Client: The target is a winged helix-turn-helix domain-containing protein from Bacteroidales, possibly just one domain of it. Its sequence is: MDIDSIGTWAGEVYKALEKSDTRSLGLKQIKKATKLKKDEIMAAFGWLGREGKIVITQLDEDIVAALVE

My starting nanobody, numbered sequentially along the chain, is: QVQLQESGGGLVQAGGSLRLSCAASGRTSSILRIGWFRQAPGKEREFVATVLVSGDRPVYADFVKGRFTLSRDNAKNMVYLQMNSLKPEDTAVYYCGAVSLRLIGKGSDGYVYWGQGTQVTVSS

A model of the two together, with the target as the first chain:
């Protein structure tokens, strides 16, 4: 895991959210759409969250990411 | 669970304005996004605008081109669509739809709550 890879994963997660009809996906949907592992998606969430591009909501046993725009 | 009710449609001349309202009731804390869609006869329903209920930055379809503004009144659980510079091609039934946070978390991939629609007719 390195910074270039995290940036790539962030791009992939962003595209998955952007393509979705609701601009929002749960973690399982993101795994299916990107073929990324959970650790890679979580790193991407940190990247996108720091950029202000997503909001993350923790549910009981689920995580939902939603594009701000 | 969540009920949506549109209002504010009607007949207006080209160049005119209308303000649509979407009232949400029931389990409104579960709503992640509220959006507006429209459907003209014989056409597929198309996206107009959406907003994250916790955010301030609506997203609009390209055809809107600054003519419509989506706003919210969280205290009243209301979402509004201000439509200006209306054109005959804006004639359609306008629907509000909502995305459920919980259902997204369970794998839903769509807007799952819908109002009955309100007719907008723009005459030339």

Where does it sit?

Consultant: On the target's strands and adjoining loops, including Thr22 to Leu25, Val55 to Leu59 and Val64 to Glu69, with Gln29 on a nearby helix. All structures and outcomes here are computed, with no experiment behind them.

Client: The first trial is V53W. Should it bind worse than the starting design?

Consultant: No, it should bind better, and becomes the best design so far. Neither valine nor tryptophan at this CDR2 position makes steady contact with the target, so the contacts leave the gain unexplained.

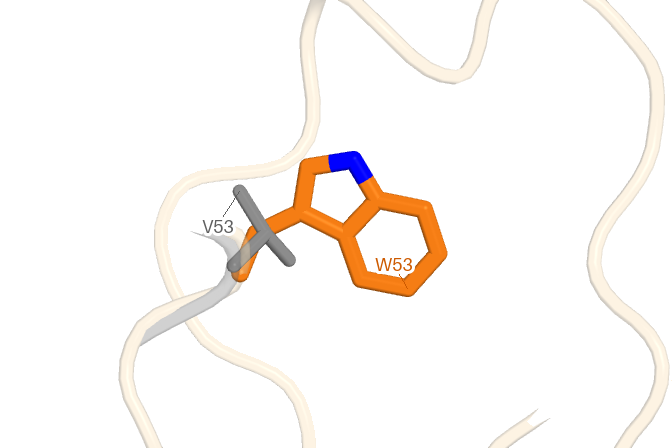
V53W, with no target residue near enough to draw; close-ups show old side chains in gray, new ones in orange and target residues in blue. These views use one predicted model apiece and draw its polar contacts as dashes; the description keeps to bonds found in a majority of the models.

Client: Do L32T and V99H together improve recognition of the target?

Consultant: No, predicted recognition worsens sharply, so both are dropped. Beforehand, Leu32 in CDR1 rests against target Ala66, and Val99 in CDR3 against target Thr22. The variant has no reliable pose. Making two greasy contacts more polar may be the trouble, but this trial cannot apportion blame.

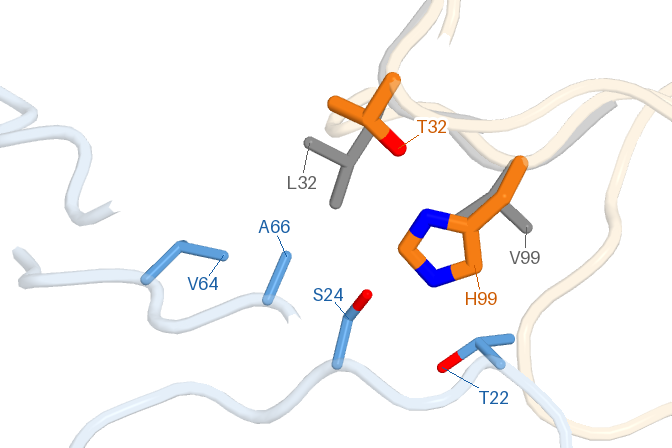
L32T and V99H laid onto the earlier pose, with target Thr22, Ser24, Val64 and Ala66.

Client: Does G110N improve binding, or is it a liability?

Consultant: Here it is predicted to be a serious liability. Gly110 in CDR3 only grazes target Thr22, and with asparagine the binder cannot be placed with confidence. That faint contact hardly explains so large a drop.

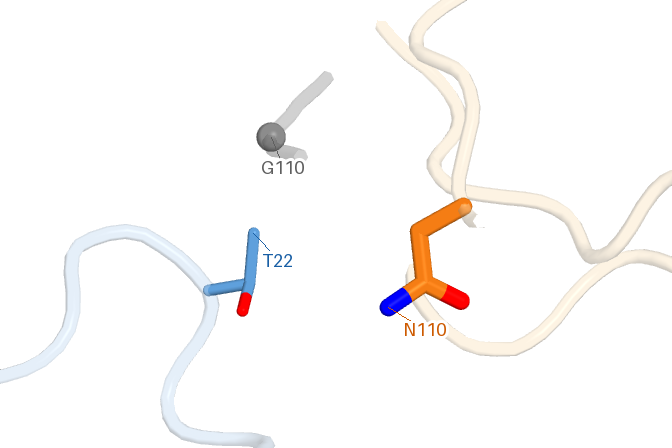
G110N laid onto the earlier pose, beside target Thr22.

Client: Should I prioritize S100D?

Consultant: Yes, predicted binding rises, and it joins V53W in the best design so far. This CDR3 position has no lasting target contact as serine or aspartate. The new charge might influence the loop's shape, but that is conjecture.

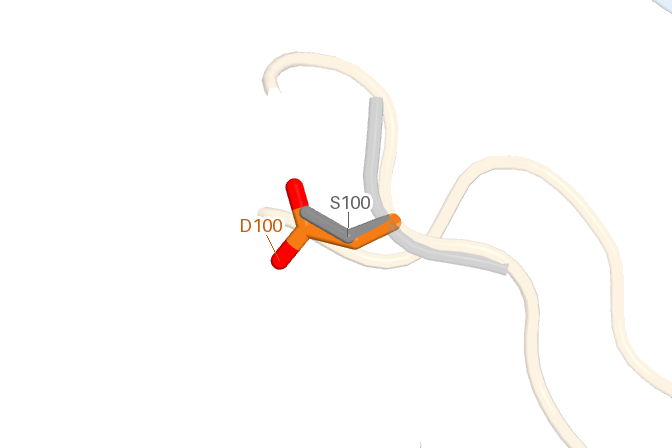
S100D, with no target residue near enough to draw.

Client: What is your verdict on I104F: a help, a hindrance or neither?

Consultant: A major hindrance in the predictions. Ile104 in CDR3 nestles among target Thr22, Ser24, Leu25 and Val64. Phenylalanine keeps the others but loses Thr22. Target Gln29 also trades its hydrogen bonds with the backbone of binder Gly107 and Ser108 for one with binder Asp109. A flat ring probably fits this hollow less well than a branched chain.

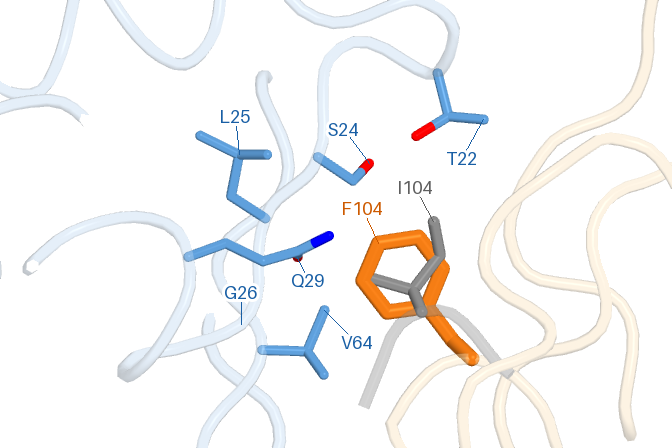
I104F among target Thr22, Ser24, Leu25, Gly26, Gln29 and Val64.

Client: Should R57Q bind worse than the best design so far?

Consultant: Yes, it is expected to be far worse. Arg57 in CDR2 lies against target Val68 and Glu69, forming a salt bridge with the latter. Glutamine still touches both, but being neutral cannot form that bridge, which is the likely cost. Binder contacts with target Thr22 and Arg23 also slip, despite new hydrogen bonds to target Gln29.

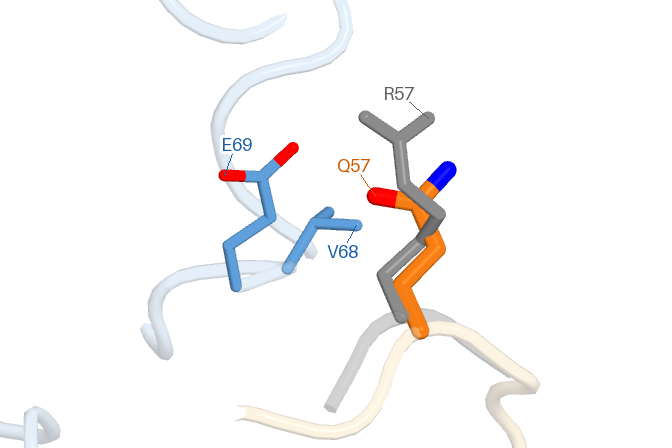
R57Q beside target Val68 and Glu69.

Client: Does I104H improve recognition?

Consultant: No, modelled recognition is much poorer. Like phenylalanine, histidine retains target Ser24, Leu25 and Val64 but loses Thr22. It hydrogen bonds to target Gln29, while binder Gly107 and Ser108 stop doing so. With a polar ring and a nonpolar ring faring alike, I infer that isoleucine's shape matters.

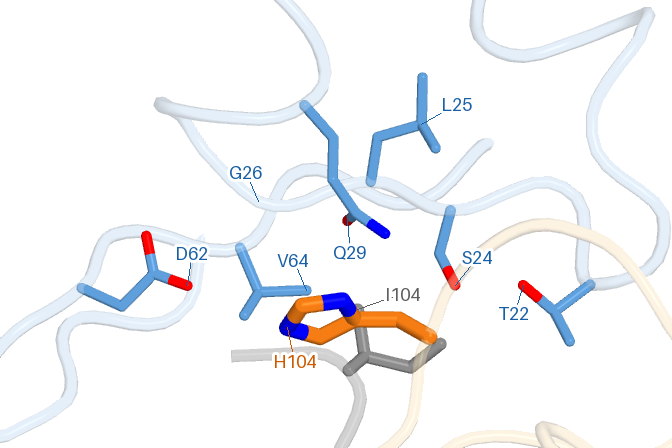
I104H with target Thr22, Ser24, Leu25, Gly26, Gln29, Asp62 and Val64.

Client: Is G105L an improvement or a liability?

Consultant: A large predicted liability. Gly105 in CDR3 skims target Leu59, Asp62 and Val64, and leucine presses against them. Meanwhile, binder Arg33 and Val59 stop packing on target Arg23, and the backbone hydrogen bond to target Gln29 shifts from binder Gly107 to Ile104. The bulk may push the binder out of position.

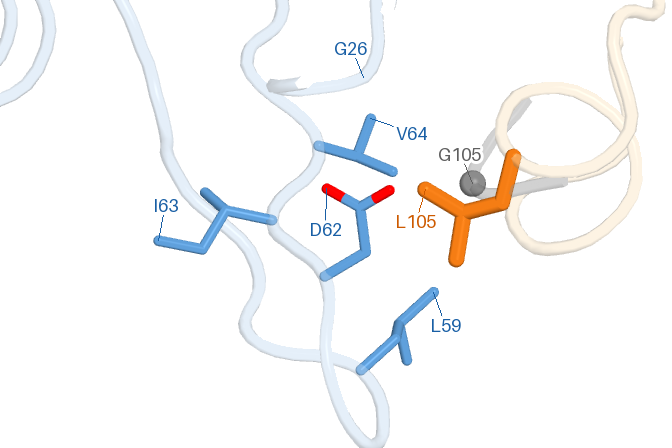
G105L with target Gly26, Leu59, Asp62, Ile63 and Val64.

Client: Does R33W deserve priority?

Consultant: No, computed binding falls steeply. Arg33 in CDR1 hydrogen bonds to the backbone of target Thr22 and Leu67, and lies against target Arg23 despite their like charges. Tryptophan keeps the Thr22 bond, adds one to target Ser24 and covers Ala66, Leu67 and Val68, but loses the Leu67 bond. It also seems to displace its neighbours: binder Leu32 leaves Ala66, and binder Arg57 no longer packs on Val68 or Glu69.

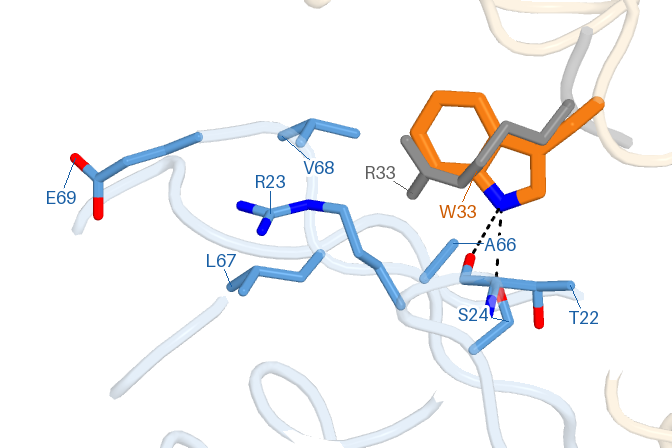
R33W with target Thr22, Arg23, Ser24 and Ala66 to Glu69.

Client: And your verdict on R33Q?

Consultant: A severe hindrance, as modelled, with no dependable pose. Glutamine removes the like-charge pairing with target Arg23, but is shorter and has fewer hydrogen-bond donors. Taken with tryptophan, this suggests that arginine's ability to span the target backbone at Thr22 and Leu67 outweighs any repulsion.

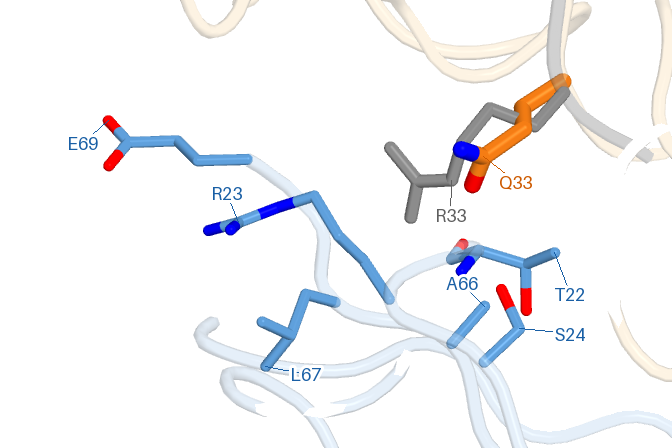
R33Q laid onto the earlier pose, with target Thr22, Arg23, Ser24, Ala66, Leu67 and Glu69.

Client: Should L32T on its own bind worse than the best design so far?

Consultant: Yes, far worse by prediction. Leucine reaches target Ala66, whereas the shorter, more polar threonine holds no steady contact, and binder Val59 loses target Arg23. This spot seems to need nonpolar reach. L32T could therefore account for the earlier paired result, leaving the effect of V99H unknown.

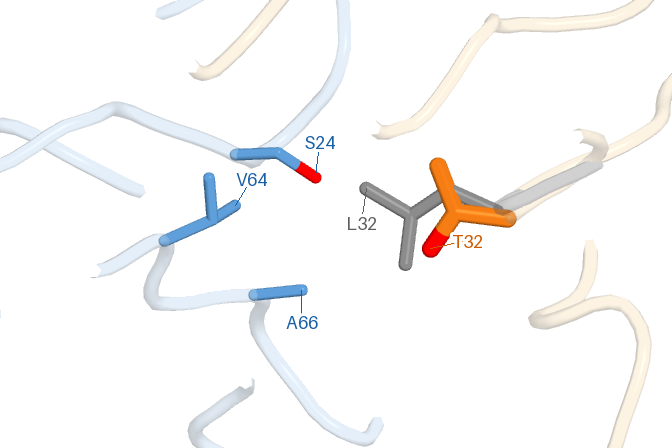
L32T near target Ser24, Val64 and Ala66.

Client: Do I31L and G110N together improve recognition?

Consultant: Yes, predicted recognition improves, and both enter the best design so far. Position 31 in CDR1 has no steady target contact either way, and Asn110 brushes target Thr22 as glycine does. The differences lie elsewhere: binder Asp109 now touches target Ser20 and hydrogen bonds to the backbone of target Asp21, while binder Arg33 gains a bond to target Ser24 and stops packing on Arg23. G110N fares badly in its earlier trial, without I31L or S100D, so context appears to matter, and neither mutation can take the credit alone.

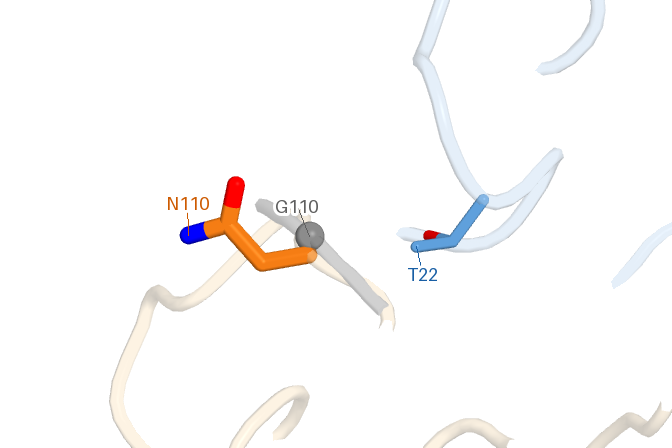
G110N beside target Thr22.

Client: Does R57Y improve binding, or is it a liability?

Consultant: It is expected to be a heavy liability. Tyrosine keeps target Val68 and reaches Val55, but gives up Glu69 and the salt bridge. Binder Leu32 and Val59 also lose target Ala66 and Arg23, respectively. Both neutral replacements do poorly, which points to the positive charge.

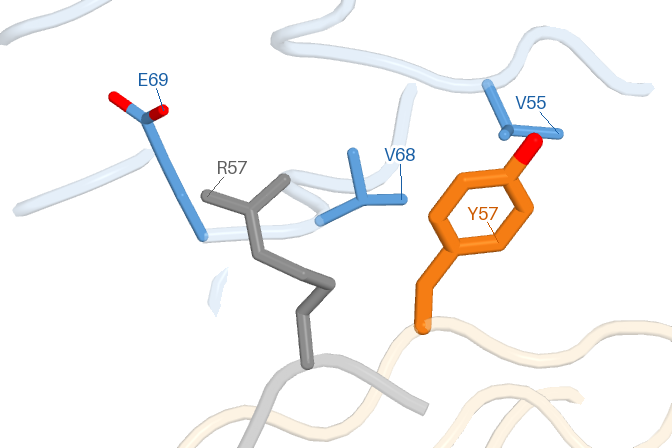
R57Y with target Val55, Val68 and Glu69.

Client: Should I prioritize G105A?

Consultant: Yes, modelled binding rises, making this the best design so far. Alanine stays in light contact with target Leu59, Asp62 and Val64 and also brushes Glu61, against which binder Lys106 now settles. A methyl group may steady the loop without the crowding that leucine seems to cause.

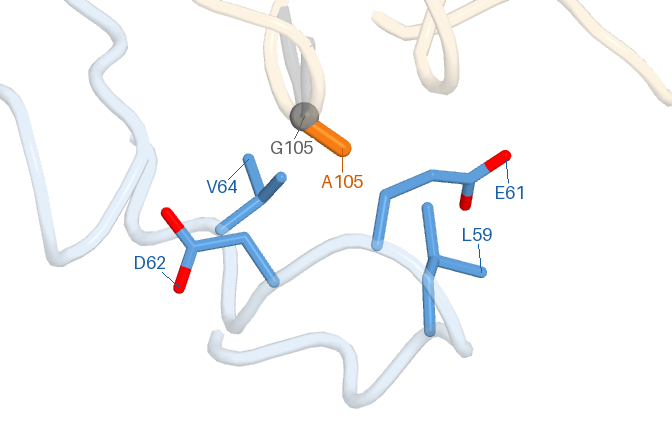
G105A with target Leu59, Glu61, Asp62 and Val64.

Client: Is A105P a help, a hindrance or neither?

Consultant: A strong predicted hindrance. Proline sits more firmly on target Leu59, Asp62 and Val64, but no longer reaches Glu61. Binder Ile104 gains a backbone bond to target Gln29 yet loses Thr22, and binder Arg33 loses its bonds to target Ser24 and the Arg23 backbone. As with leucine, tighter contact here comes with losses elsewhere, perhaps compounded by proline's rigid backbone.

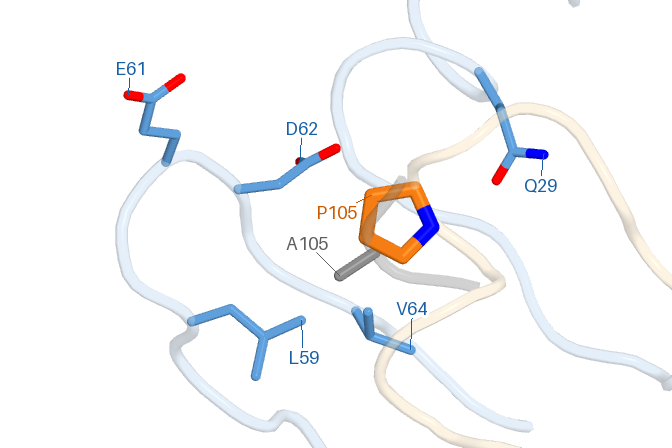
A105P with target Gln29, Leu59, Glu61, Asp62 and Val64.

Client: Should G107L bind worse than the best design so far?

Consultant: Yes, it should be much worse, so glycine stays. Gly107 in CDR3 just grazes target Gln29, and leucine finds no steady partner. Binder Lys106 loses target Glu61, and binder Arg33 its bond to target Ser24. The loop may need a backbone shape that glycine adopts more easily.

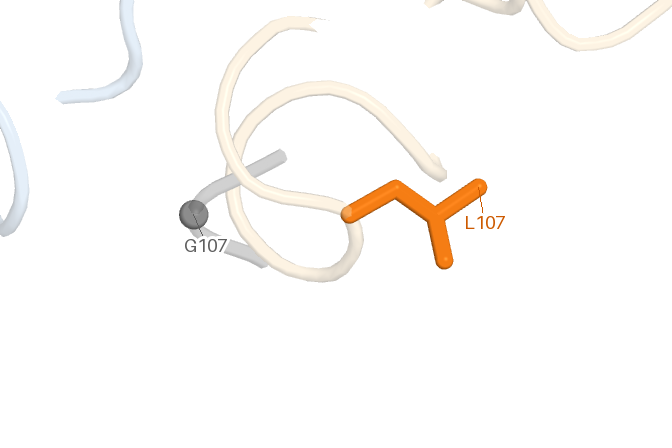
G107L, with the old binder laid onto the new pose and no target residue near enough to draw.

Client: Which design is best overall?

Consultant: The one carrying I31L, V53W, S100D, G105A and G110N. It is predicted to bind far better than the start, with a confidently modelled interface. Its sequence is: QVQLQESGGGLVQAGGSLRLSCAASGRTSSLLRIGWFRQAPGKEREFVATVLWSGDRPVYADFVKGRFTLSRDNAKNMVYLQMNSLKPEDTAVYYCGAVDLRLIAKGSDNYVYWGQGTQVTVSS

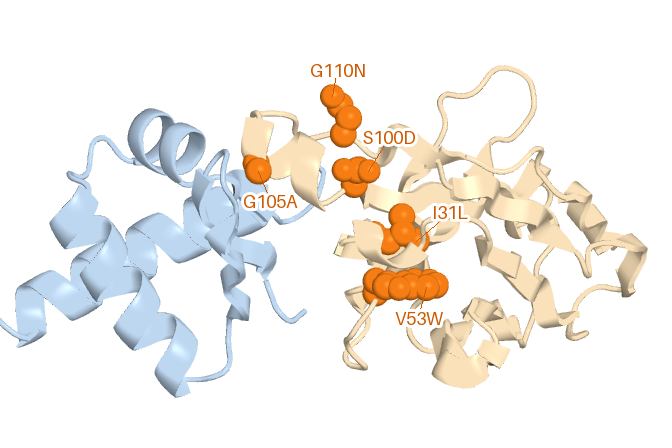
The final complex, with the target pale blue, the binder pale orange and side chains that differ from the start as orange spheres.

Client: What does this target want from a binder?

Consultant: The predictions favor keeping two binder arginines: Arg33 for hydrogen bonds to target Ser24 and the backbone of Thr22, Arg23 and Leu67, and Arg57 for the salt bridge to target Glu69. They also favor aliphatic side chains, with binder Leu32 on target Ala66 and binder Ile104 among target Thr22, Ser24, Leu25 and Val64. Binder Leu52, Leu101 and Tyr111 add packing, and Asp109 bonds to target Asp21 and Thr22, though no trial varies them.

In CDR3, the predictions prefer small residues, alanine at 105 and glycine at 107. The gains come from positions with little or no direct contact, and may depend on their surroundings. They argue against replacing either arginine with a neutral residue, putting threonine at 32 or a ring at 104, and crowding or over-stiffening the loop at 105 and 107, even when the new side chain touches more of the target.